Binding a lasso peptide biosynthesis B2 protein

A surface that mixes exposed strands, oily side chains and positive charges asks a binder to match hydrogen bonds, shape and charge at once. The lasso peptide biosynthesis B2 protein from Halomonas, possibly represented here by one domain, posed this problem to a 69-residue minibinder. All structures and changes in binding came from computation, not experiment.

Target sequence: MPRQGCTLKCKSPDRRILAMHRFRRLTPDRRRLVLEAARWLLLSWMFVRGLPFRYWCSLLGEPAPGEIDIESLHSDSWAVREICWAVAAVNRAMGNRFTCLMLAMAAQRMLTRRGISSSLVLGTLTKRNEVGKLIIKAHAWLRVDGELVMGKHDSRFAAISSYLRRPTPSVRDKTS

Starting binder: PDEEKIKILEKMLNELYDIFDGYANPAFANGEEIPFDPEDEELFANYDAVMNFGKYRVYFLKRIEEAKQ

Predicted starting complex, target first:
């Protein structure tokens, strides 16, 4: 059933109350992921909105000319799924105010801290709008082990730039 | 050291960034749609810079590093 936006002006404390209730029901591990994701999303938002690209593009990783297939050194798919879930959950709780670029940046940072290589890709799609004029749409997505893990997109999007982020050394393996 | 070559390459890289910041970044940062007209020479040059952004950026960064050696 399609939903229309609310036209009434109202403060919605229900969203904040519901978000706090759902947060308290999370496991300790998921709560930690959500708090970390919120921090990285806020940082990514500040960089993207507050600075020209040239000043924060180095934070995206090692540059490449287009999308490349990068094999990860690690394939912990559960950790990848949980991180991507946490980033999406924070975005939903905050009213979907973050762009796909900001989501990919936050997820990539969290993956790197856990020893998981990833590729952040910037892409465009040139298409005609309803009046027949050409427009360019932009999208950002994230790949791990060649798999699209964030930023589902139309296959017609073409990569224009990509950024590999190498793992930060991690001392907290599951070993002892 | 080839300081004049480095200066020229950095200027070209900065021009590439200026185009990206003005023409493409609003779409990535804010979700805006970018108008395009292939018959407008300025828009087409901006389009070319954006579509080849990764290639040009990597090329200029590499050339600058080589010139510093």
């Amino acid at each position: 059933m399609p939903r229309q936006g609310c036209t009434l002006k109202c403060k919605s404390p229900d969203r904040r109350i519901l978000a706090m209730h759902r947060f308290r029901r999370l496991t300790p591990d998921r709560r930690r992921l959500v708090l970390e994701a919120a921090r990285w999303l806020l940082l990514s938002w500040m960089f993207v909105r507050g600075l020209p690209f040239r000043y924060w593009c180095s934070l995206l990783g090692e540059p490449a000319p287009g999308e490349i297939d990068i094999e990860s050194l690690h394939s912990d798919s559960w950790a990848v799924r949980e991180i991507c879930w946490a980033v999406a959950a924070v975005n939903r709780a905050m009213g979907n105010r973050f762009t796909c670029l900001m989501l990919a940046m936050a997820a990539q940072r969290m993956l790197t801290r856990r020893g998981i290589s990833s590729s952040l890709v910037l892409g465009t799609l040139t298409k005609r709008n309803e009046v027949g004029k050409l427009i360019i749409k932009a999208h950002a997505w994230l790949r791990v082990d060649g798999e699209l893990v964030m930023g589902k997109h139309d296959s017609r999007f073409a990569a224009i730039s990509s950024y590999l982020r190498r793992p930060t050394p991690s001392v907290r393996d599951k070993t002892s | 050291p080839d300081e004049e070559k480095i200066k020229i390459l950095e200027k070209m890289l900065n021009e590439l960034y200026d185009i990206f910041d003005g023409y493409a970044n609003p779409a990535f940062a804010n979700g805006e749609e970018i108008p395009f007209d292939p018959e407008d020479e300025e828009l087409f040059a901006n389009y070319d810079a954006v579509m080849n952004f990764g290639k040009y950026r990597v090329y200029f960064l590499k050339r600058i590093e080589e010139a510093k050696q």

The binder's first helix lay against target residues F53 and R54, a short strand paired with target L134 and I136, and its second helix reached target P63 and I160. Changed positions below are the binder's. Each design was compared with the template, the best design up to then, initially the starting binder.

The first design changed Y to M at position 23, K to R at 55, R to P at 57 and L to A at 61, for a large predicted loss. Positions 23 and 57 let go of target I136 and P63, and binder G54 lost its backbone hydrogen bond to target I160. Proline, lacking an amide hydrogen, may have distorted the second helix.

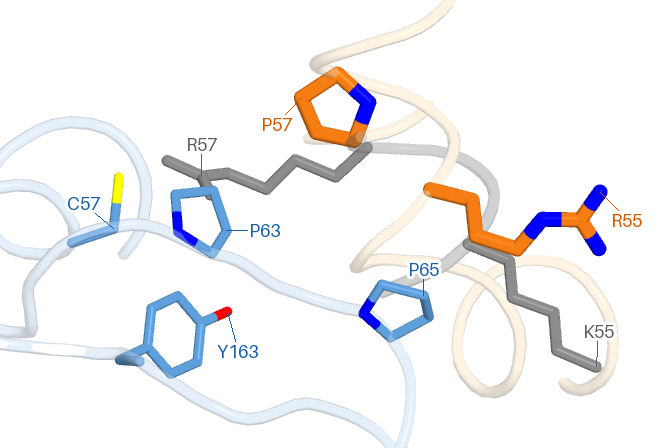
K to R at 55 and R to P at 57 near target P63 and P65, with old side chains gray, new ones orange and target residues blue. The close-ups each come from a single predicted structure, whose polar contacts are dashed; the description keeps to bonds found in a majority of the models.

Changing N to D at position 14 and K to E at 55 had an essentially neutral predicted effect, and the template stayed. Binder D14 gained a hydrogen bond to target R54, while binder D21 lost its salt bridge there. Position 55 rested on target P65 with either charge, suggesting that charge mattered little to this contact.

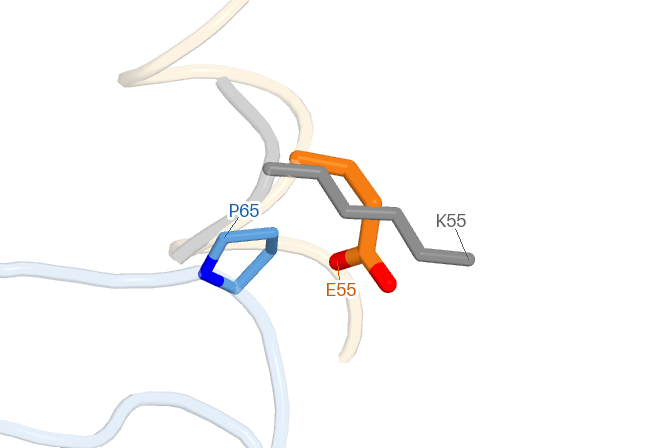
K to E at 55 beside target P65.

A to L at position 27 with F to I at 28 gave a much poorer predicted binder. In the first helix, F28 had nestled among target L122, A138, H139 and I160. Isoleucine reached L101 but left H139 and I160. The larger L27 met target I136, perhaps crowding out binder I34 and M51, which both lost that contact.

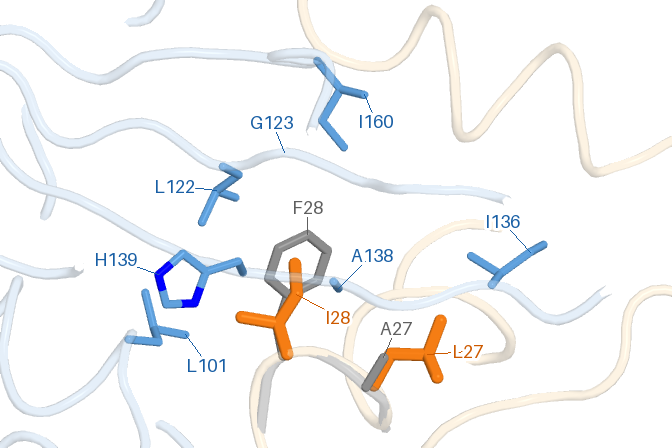
A to L at 27 and F to I at 28 among target L101, L122, I136 and A138.

The predicted effect was strongly negative for D to S at position 21, Y to Q at 47, K to R at 55 and R to L at 57. No reliable complex emerged to explain it. In the template, D21 had bonded to the target's F53 backbone and R54 side chain, a span probably beyond short, uncharged serine, and Y47 had covered target I136.

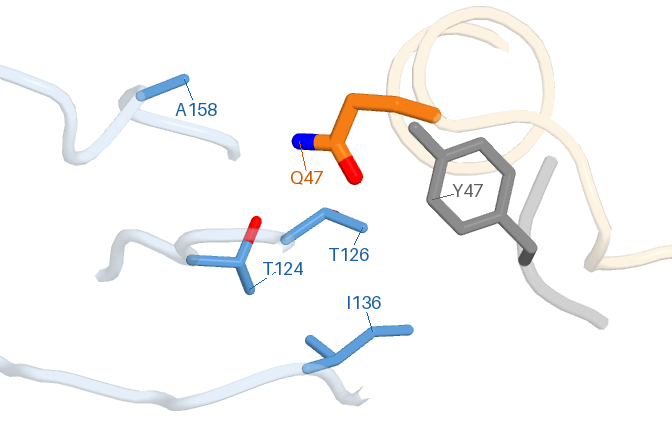
Y to Q at 47 near target T126 and I136, overlaid on the template's pose.

Replacing D with H at position 18 and F with M at 28 brought a large predicted loss. Histidine gave up the salt bridge to target R54. Methionine retained target L122 and A138 but missed H139 and I160, perhaps because a flexible chain filled the pocket less well than a ring.

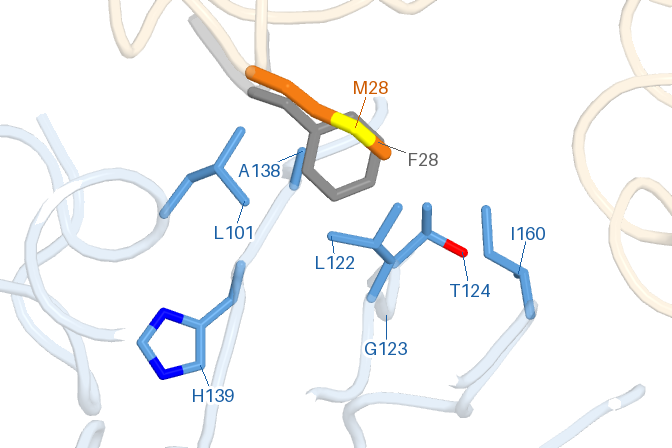
F to M at 28 among target L122, A138, H139 and I160.

A design with Y to F at position 17, D to E at 18, Y to P at 23 and E to A at 32 was a far poorer predicted binder. Its placement was uncertain. The first two changes preserved the aromatic ring and charge that had faced target R54, so proline within the first helix was a plausible, unproven cause.

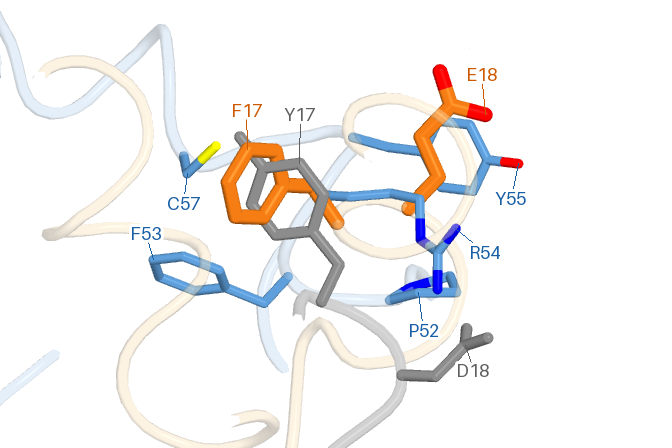
Y to F at 17 and D to E at 18 near target F53 and R54, overlaid on the template's pose.

With F to L at position 20, P to E at 38, Y to H at 47 and R to P at 57, the predicted loss was large. No dependable binding mode was found. The changes removed or shrank the rings that had met target F53 and I136 and put proline in the second helix, any of which could have contributed.

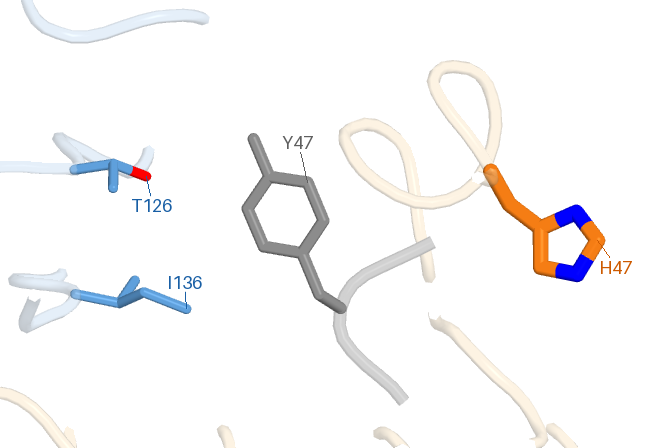
Y to H at 47 near target T126 and I136, overlaid on the template's pose.

D to Q at position 18, F to P at 20, I to M at 34 and G to A at 54 had a strongly negative predicted effect. The complex could not be modelled with confidence. Binder G54 had bonded backbone to backbone with target I160, where even a methyl group might intrude, though the lost charge and helical proline were also suspects.

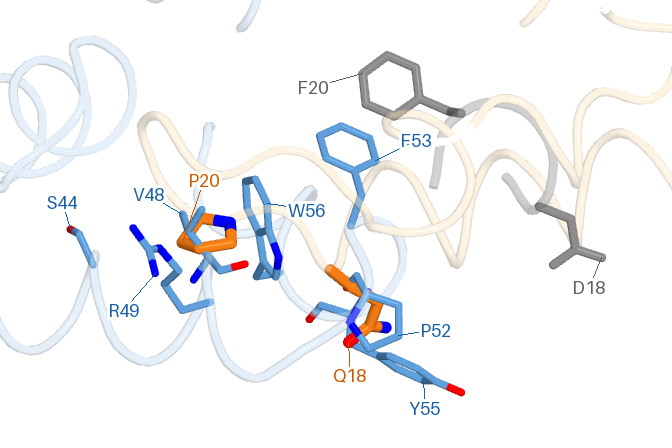
D to Q at 18 and F to P at 20 near target P52 and F53, overlaid on the template's pose.

A large predicted loss followed D to R at position 18, F to L at 28, P to D at 35 and Y to F at 47. Arginine replaced a partner for target R54 with a like charge. Leucine kept much of the pocket but missed target I160, and F47 shifted from target I136 to T126. A new salt bridge from binder D35 to target K133 apparently could not compensate.

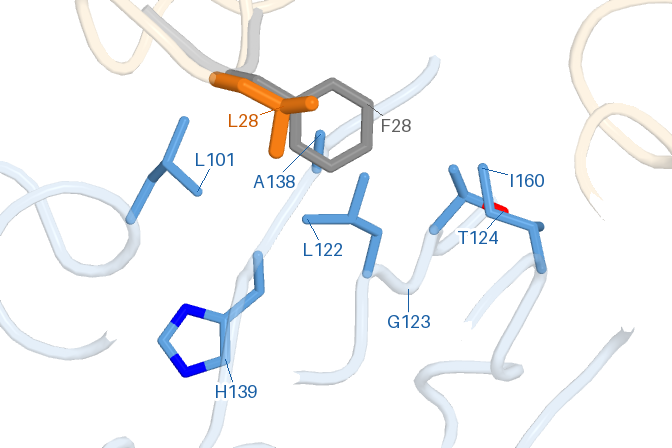
F to L at 28 among target L101, L122, A138 and H139.

Changing F to I at position 28, P to F at 35, F to L at 36 and G to I at 54 made a much poorer predicted binder. Its position on the target was unresolved. The design had removed the pocket ring and the ring lying on target L134 and I136, and added bulk near target I160, so no single cause could be assigned.

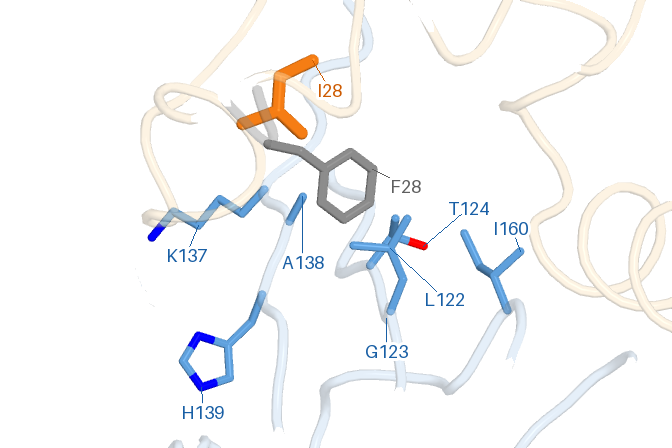
F to I at 28 near target L122, A138, H139 and I160.

M to Q at position 51 and R to Q at 57 produced a predicted gain, and this design became the template. On the second helix, Q51 traded nonpolar contact with target T124 and I136 for a hydrogen bond to T124. Q57 kept target P63 while also lying against and hydrogen bonding to Y163. Neutral amides seemed to suit these hydroxyl-bearing partners.

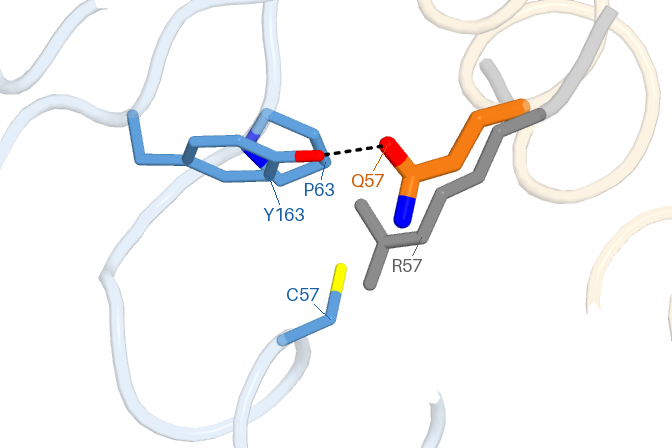
R to Q at 57 beside target P63 and Y163.

The predicted effect of I to F at position 34 and Q to A at 57 was strongly negative. F34 preserved the strand pairing and side-chain contact with target I136, whereas alanine reached neither target P63 nor Y163. That pointed toward position 57, although a cost from the bulkier ring could not be excluded.

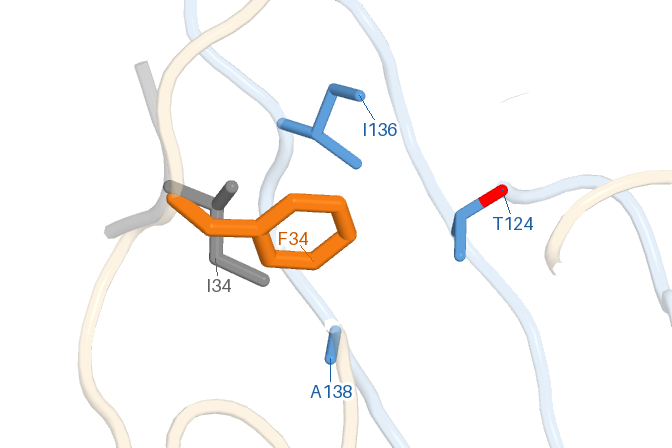
I to F at 34 near target T124, I136 and A138.

I to E at position 8, E to K at 15, L to Q at 43 and Q to M at 51 left predicted binding about level, so the template was retained. The first three positions lay off the interface. Methionine exchanged the hydrogen bond to target T124 for its former packing, hinting that Q57 had mattered more in the earlier gain.

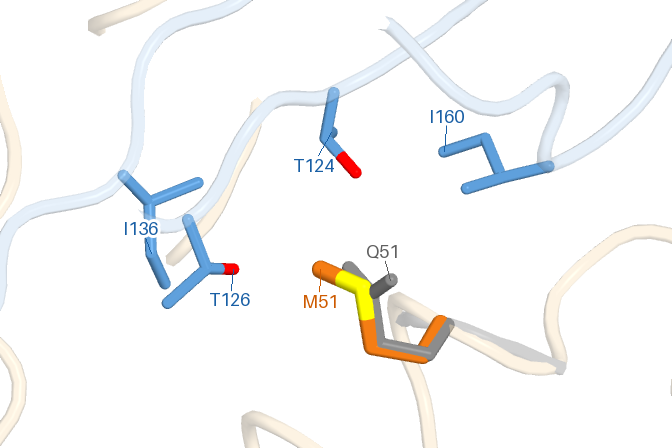
Q to M at 51 near target T124 and I136.

N to L at position 25, P to E at 35, P to D at 38 and D to Y at 48 yielded a better predicted binder, which became the template. In the first helix, L25 settled against target W56, which asparagine had only grazed. On the strand, E35 hydrogen bonded to target N129 and touched I135, while D38 in the following loop exchanged contact with target L134 for a salt bridge to R128. Y48 made no lasting contact. The added nonpolar and charge pairings probably helped, but none was tested alone.

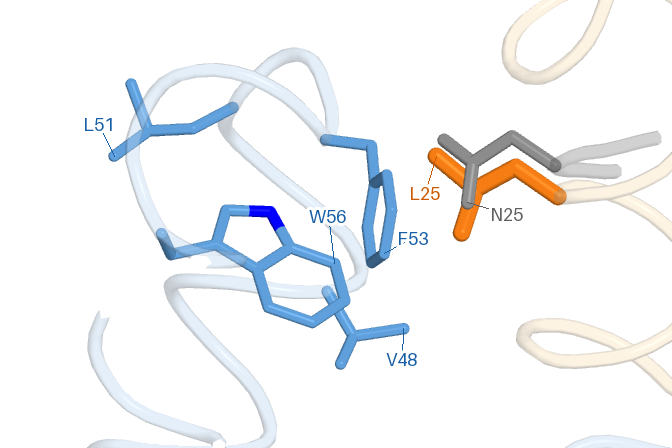
N to L at 25 beside target V48 and W56.

Changing Y to F at position 17, F to A at 28, N to D at 30 and D to E at 38 led to a predicted loss. F17 kept its contacts, D30 turned a hydrogen bond with target R49 into a salt bridge, and E38 still paired with target R128. Alanine left the pocket nearly empty, the likeliest cause. The contacts did not explain why this loss was milder than with earlier replacements of F28.

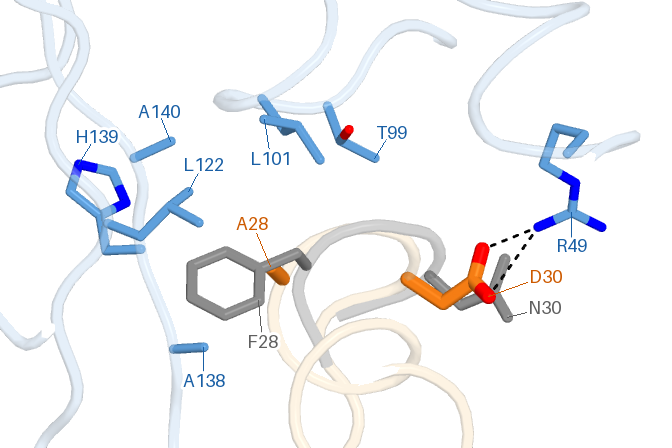
F to A at 28 and N to D at 30 near target R49, L101, L122 and A138.

The best design overall carried L25, E35, D38, Y48, Q51 and Q57. It had a confidently modelled interface and showed a large predicted gain over the start.

Final binder: PDEEKIKILEKMLNELYDIFDGYALPAFANGEEIEFDDEDEELFANYYAVQNFGKYQVYFLKRIEEAKQ

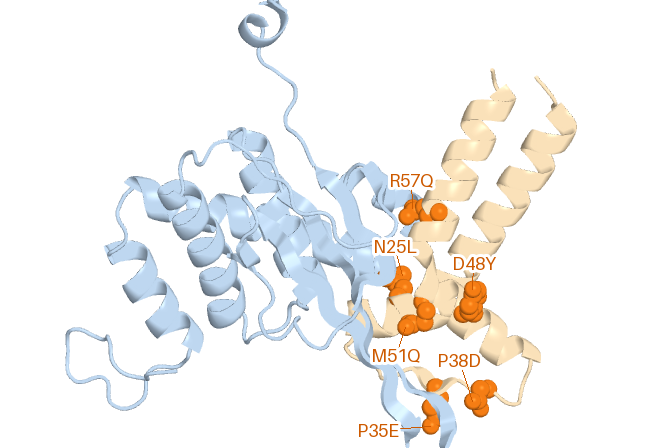
The final complex, with the target pale blue, the binder pale orange and side chains that differ from the start as orange spheres.

The predictions favored a binder with phenylalanine at 28, filling the pocket around target L122, A138, H139 and I160, and aromatic rings at 17 and 20 against target F53. Binder I34 and F36 supplied the strand pairing, Y47 covered target I136, and G54 allowed a close approach to target I160. Around this core, the favored side chains were leucine at 25 for target W56, glutamine at 57 for target Y163, and acids at 18, 21, 35 and 38 for target R54, the F53 backbone, N129 and R128, respectively. Position 51 accepted glutamine or methionine, and 55 either charge. Helical prolines, replacements of F28, D18 or G54, and alanine at 57 appeared only in poorer predicted binders and seemed best avoided, although each came with other changes.